Antibody variants against a NUDIX domain protein

An arginine stands out at this site on a NUDIX domain-containing protein from Cellvibrionaceae: it sits on a strand just beyond a run of acidic residues and glycines. The binder is an antibody Fv. All structures and outcomes here are computed predictions, which real binding may not follow.

Target: MDKACPVVLRNRENQLEILAFRHPLAGTQLVKGTIEPGEASFAASQRELFEEAGITLKAKDQLLKWQRRPDEPIWDIWVMEPGDHLPDCWDHYCEDDGGRLFHYFWHPLSLSTDSEWHPVFVDALTAIRETIVNTQHWRVK

Starting Fv: VH: QVQLVQSGAEVKKPGASVKVSCKAFGYTFDYYAIHWVRQAPGQGLEWVGWILPYSGHTRYAQKFQGRVTMTRDTSISTAYMELSRLRSDDTAVYYCARMDFEDNVGKLDYWGQGTMVTVSS VL: DIQMTQSPSSVSASVGDRVTIACQASQSIGRNLNWYQQRPGKAPQLLIYKASTLQSGVPSRFSGSGSGTDFTLTINSLQPEDFATYYCQQALDLPLTFGGGTKLEIK

Numbering is sequential along each chain; antibody residues are marked heavy or light, and the rest belong to the target. At the start, the arginine, R100, forms a salt bridge with light D93. Both CDR3 loops gather around L25, while heavy Y31 and Y54 rest against P119 on a helix. Each mutant is compared with the baseline, the best design so far.

1. Heavy H57N improves predicted binding and becomes the baseline. The CDR-H2 histidine only grazes E116, whereas asparagine hydrogen-bonds to the backbone of S115. That bond seems to outweigh the lost packing of heavy S55 on S115 and heavy M99 on L25.

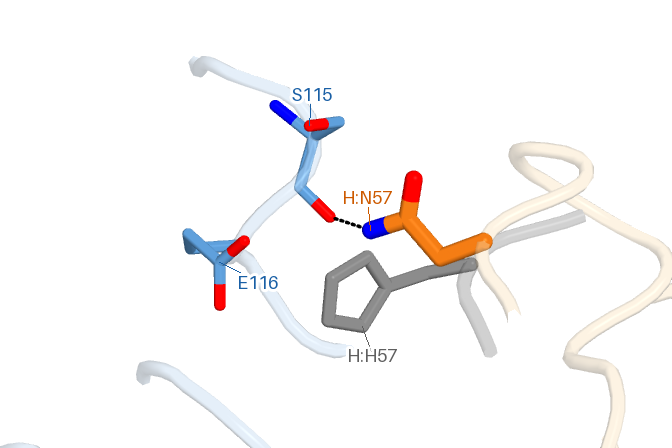
Heavy H57N beside S115 and E116, with the old side chain gray, the new one orange and target residues blue. These views use one predicted model apiece and draw its polar contacts as dashes; the text follows the consensus of the predictions, so the two can differ.

2. Light L92Q comes out behind in the prediction. This CDR-L3 position keeps its backbone hydrogen bond to R100 but stops packing against it, and light N32 loses its bond to G99. Leucine probably suits the arginine's aliphatic stem better than an amide does.

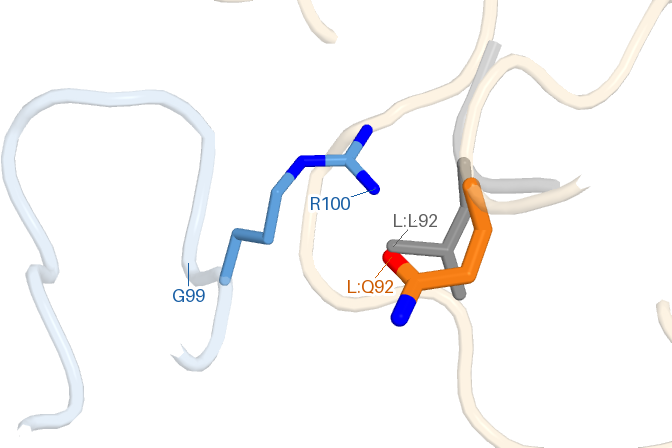
Light L92Q with G99 and R100.

3. Heavy Y31N/Y54D with light L94I gives a large predicted loss. In the baseline, both tyrosines cover P119, heavy Y31 also engages R68 and D123, and light L94 lies against L25. The mutant cannot be placed reliably, so its contacts are unknown; removing two aromatic rings is a plausible cause.

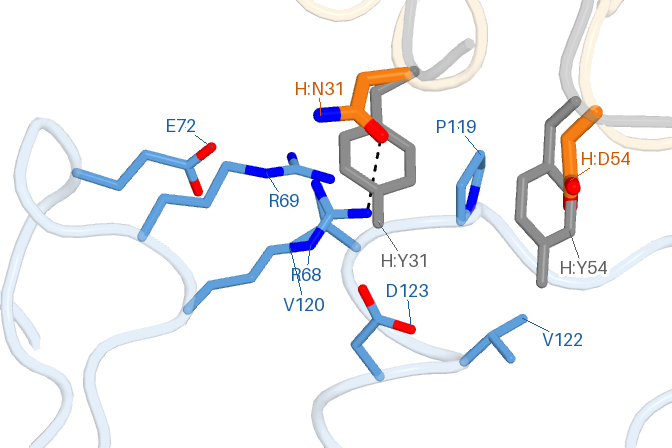
Heavy Y31N/Y54D with target residues including R68, P119 and D123.

4. Heavy Y54T sharply reduces predicted binding. Threonine still touches P119, but heavy N57, in the same CDR-H2 loop, loses its bond to S115. The larger ring may be needed to seat the whole loop.

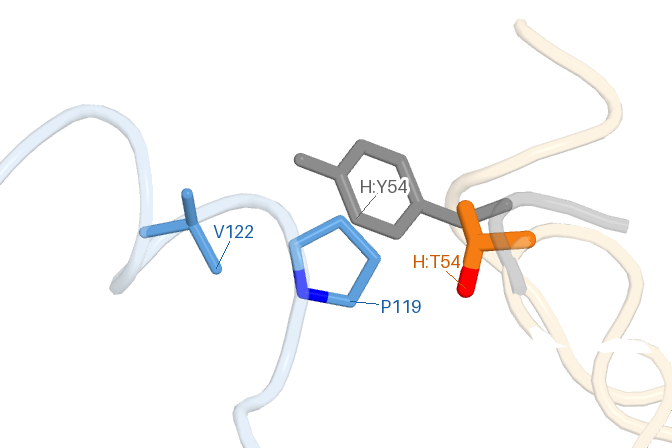
Heavy Y54T with P119 and V122.

5. Heavy T28S with light G30N/L92E falls far behind in the prediction. Beforehand, heavy T28 hydrogen-bonds to R69, light G30 skims Y93 and G98, and light L92 holds R100. No dependable arrangement emerges for the mutant, so the loss cannot be traced to one replacement.

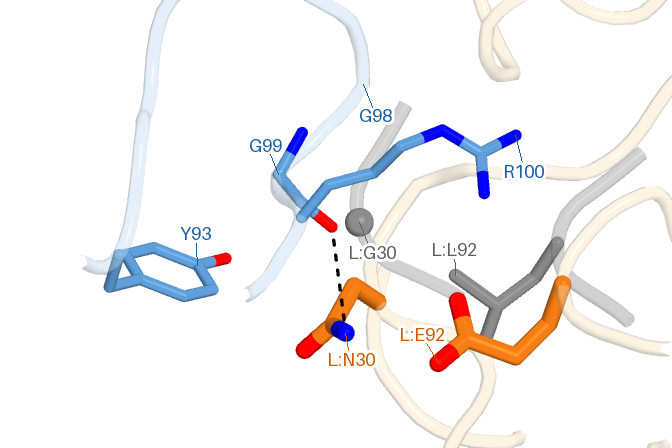
Light G30N/L92E with Y93, G98, G99 and R100.

6. Light L94Y is predicted to stabilize the complex and is carried forward. Tyrosine preserves the CDR-L3 packing against L25 and adds a hydrogen bond to its backbone. A ring with a polar tip can serve both the greasy side chain and the main chain of this loop residue, which likely explains the gain.

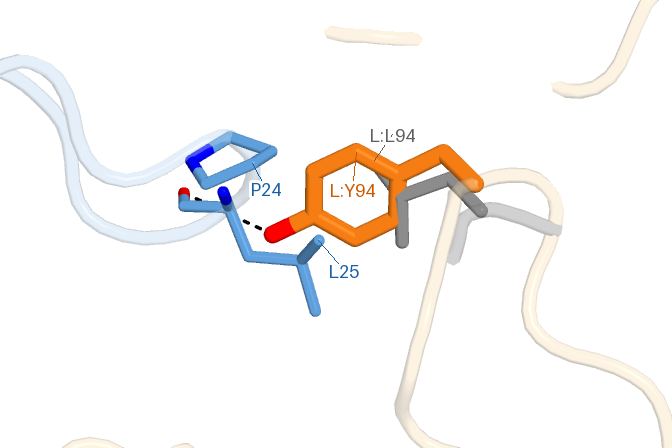
Light L94Y with P24 and L25.

7. Heavy N57Q leaves predicted binding essentially unchanged, so asparagine stays. The longer amide gives up the S115 backbone and hydrogen-bonds to E116, apparently an even trade.

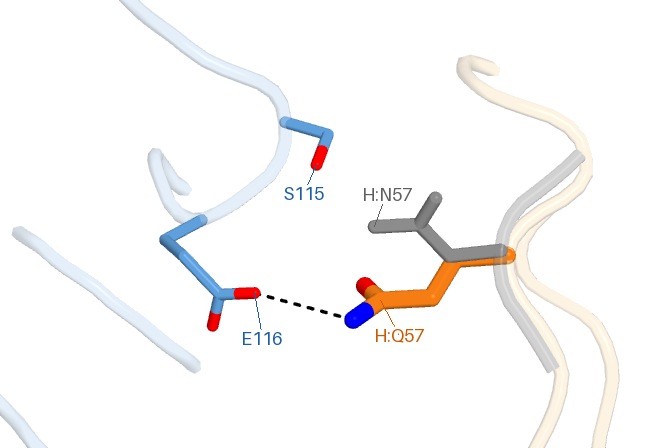
Heavy N57Q with S115 and E116.

8. Heavy F101Y brings a predicted loss. Either ring at this CDR-H3 position lies against H23, L25 and A26, so the contacts do not explain the result. The added hydroxyl may be costly to bury without a partner.

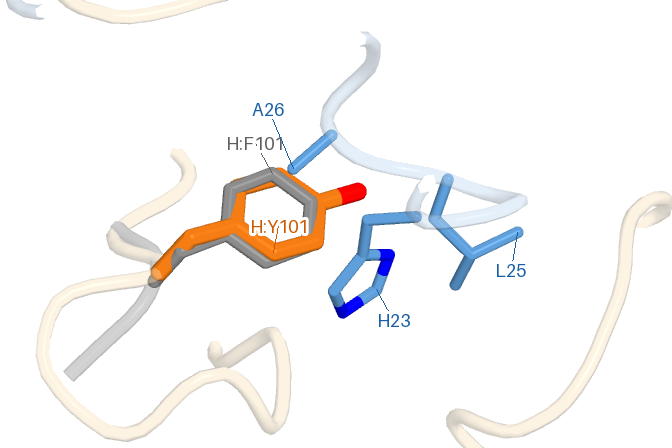
Heavy F101Y with H23, L25 and A26.

9. Heavy T28S with light N32Q/A91N comes out ahead in the prediction, and all three enter the baseline. In CDR-L1, light Q32 shifts a hydrogen bond from the G98 backbone to that of D97, retaining those to G99 and R100, and light K50 gains packing against D97. Light N91 keeps the backbone bond that alanine makes to R100, while heavy S28 remains marginal near R69. This mutant alone cannot show which replacement helps.

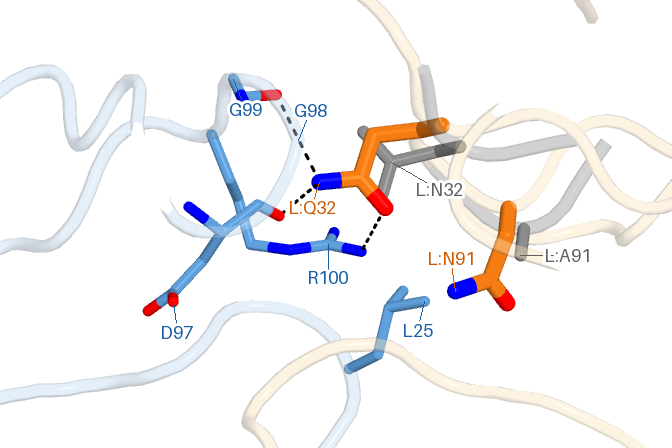
Light N32Q/A91N with L25, D97, G98, G99 and R100.

10. Light N91D is predicted to destabilize the complex severely. Aspartate keeps the backbone bond to R100 and even adds a salt bridge, but heavy N104 loses its hydrogen bond to H23 and its packing against H23 and D97. The new charge may disturb CDR-H3 at a cost the ion pair cannot repay.

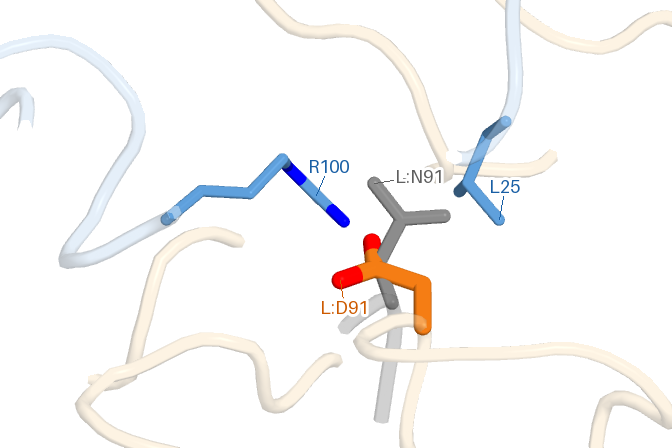
Light N91D with L25 and R100.

11. Light Q32N, a reversion, is about neutral in the prediction, and the baseline keeps glutamine. The hydrogen bond moves back from D97 to G98, light K50 no longer packs against D97, and heavy Y31 loses a bond to R68. The gain in mutant 9 therefore probably owes more to heavy T28S, light A91N or both.

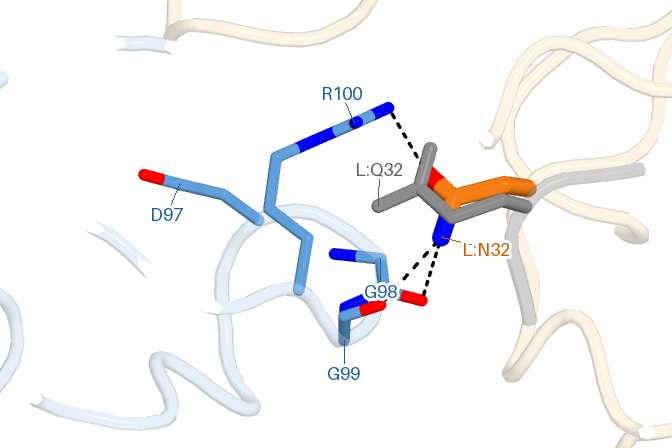
Light Q32N with D97, G98, G99 and R100.

12. With heavy Y31R and light R31K/L92F, predicted binding is reduced. Heavy R31 pairs with E72 but brings a positive charge close to R68, and gives up the tyrosine's hold on R68, P119 and D123. Light K31 lacks the arginine's bond to the E95 backbone, while light F92 keeps the backbone bond to R100. The blame may be shared.

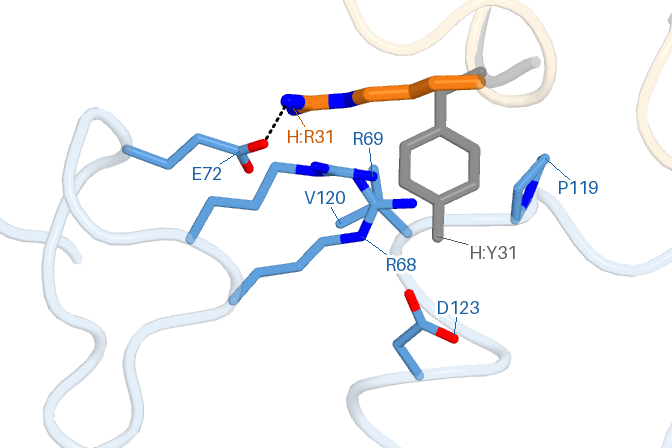
Heavy Y31R with target residues including R68, E72, P119 and D123.

13. Heavy F101V is predicted to destabilize the complex. Valine reaches H23 and A26 but no longer L25. Taken with the tyrosine result, this suggests a spot suited to a side chain both large and nonpolar.

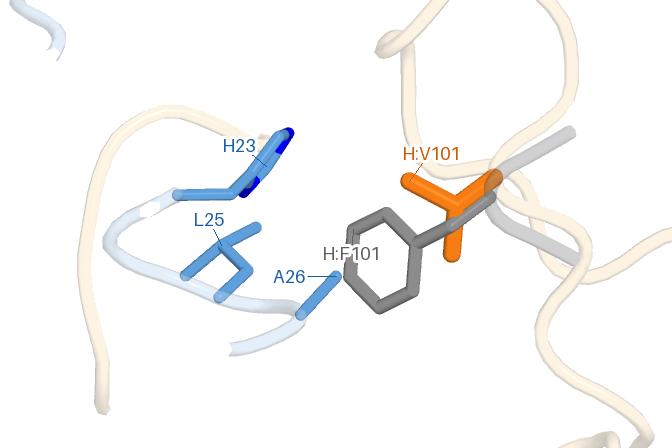
Heavy F101V with H23, L25 and A26.

14. Light G30T/K50N/L92D trails the baseline in the prediction. Threonine adds hydrogen bonds to the G98 and G99 backbone, which glycine lacks. However, light N50 in CDR-L2 loses the lysine's bond to D96 and its packing on D97 and G98, and light D92 loses the backbone bond to R100. Making the light chain more negative beside an acidic loop may also hurt.

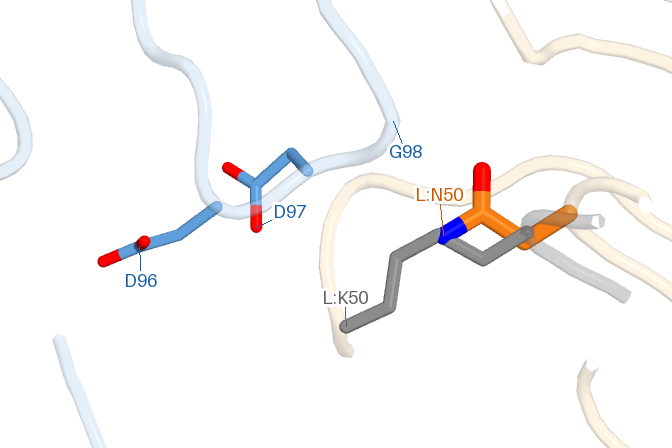
Light K50N with D96, D97 and G98.

15. Heavy A33H yields a predicted gain and is kept. The CDR-H1 alanine has no consistent contact, and histidine only brushes L25, A26 and H118, while light K50 lets go of D96 and D97. Histidine may fill some spare room, but the contacts offer no clear explanation.

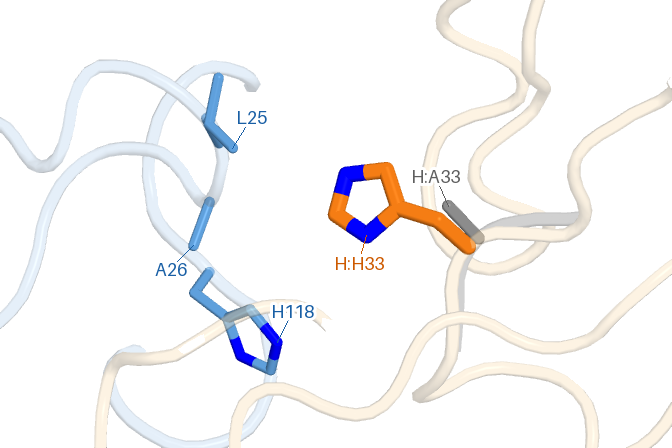
Heavy A33H with L25, A26 and H118.

16. Heavy F101T with light G30N/Y94V reduces predicted binding. Light N30 gains contacts with Y93 and G99, but heavy T101 retains only A26, and light V94 loses the tyrosine's hydrogen bond and nearly all contact with L25. Heavy W50 and M99 now pack against L25, apparently without making up for the two rings.

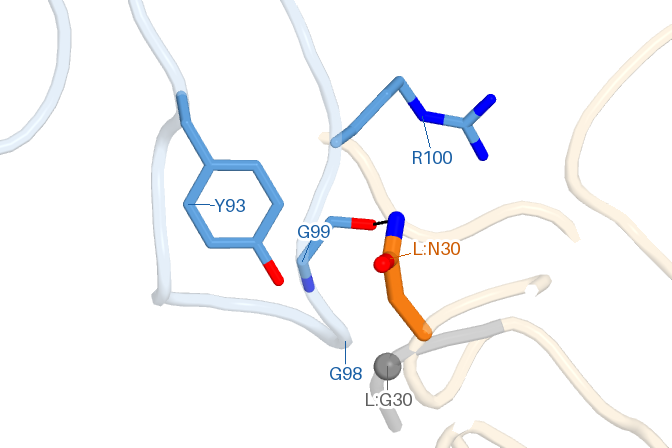
Light G30N with Y93, G98, G99 and R100.

17. Heavy Y31N on its own comes out behind in the prediction. The CDR-H1 tyrosine spreads across R68, P119, V120 and D123 and hydrogen-bonds to D123. Asparagine instead bonds to R68 and E72, while heavy D30 gains a salt bridge with R69 and light K50 regains D96 and D97. These seem a poor exchange for a ring laid against the helix.

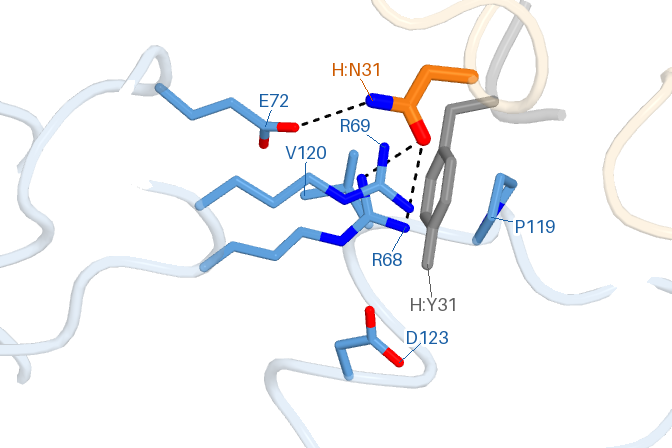
Heavy Y31N with R68, R69, E72, P119, V120 and D123.

The best design is mutant 15, which carries heavy T28S/A33H/H57N and light N32Q/A91N/L94Y. Its predicted binding is greatly improved over the start, and its interface is modelled with confidence.

Final Fv: VH: QVQLVQSGAEVKKPGASVKVSCKAFGYSFDYYHIHWVRQAPGQGLEWVGWILPYSGNTRYAQKFQGRVTMTRDTSISTAYMELSRLRSDDTAVYYCARMDFEDNVGKLDYWGQGTMVTVSS VL: DIQMTQSPSSVSASVGDRVTIACQASQSIGRQLNWYQQRPGKAPQLLIYKASTLQSGVPSRFSGSGSGTDFTLTINSLQPEDFATYYCQQNLDYPLTFGGGTKLEIK

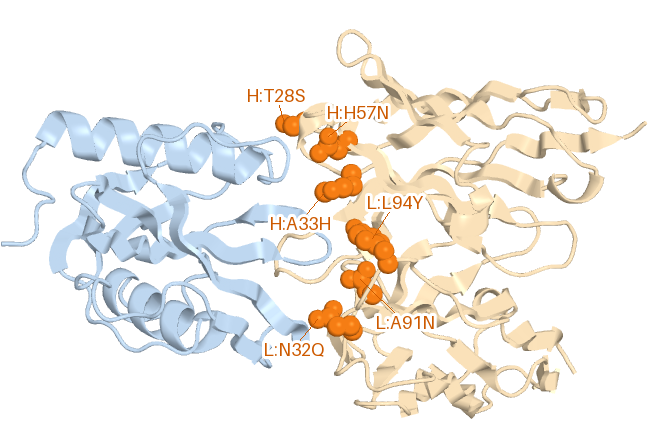
The final complex, with the target pale blue, the binder pale orange and side chains that differ from the start as orange spheres.

Against this target, the predictions favor aromatic cover on two patches. At P119 they prefer tyrosines at heavy 31 and 54, with an amide at heavy 57 reaching S115 or E116. Around L25 they prefer phenylalanine at heavy 101, tyrosine at light 94 and, for less clear reasons, histidine at heavy 33.

The stretch from E95 to R100 is held largely by hydrogen bonds involving backbone atoms, through light R31, either amide at light 32, and light N91 and L92. Alongside it, heavy N104 engages H23, E52 and D97, and heavy E102 pairs with K3. The predictions disfavor shrinking the aromatics, adding a hydroxyl at heavy 101, or placing glutamine at light 92 or aspartate at light 91. In these models, a new salt bridge or hydrogen bond is often not worth the established packing lost with it.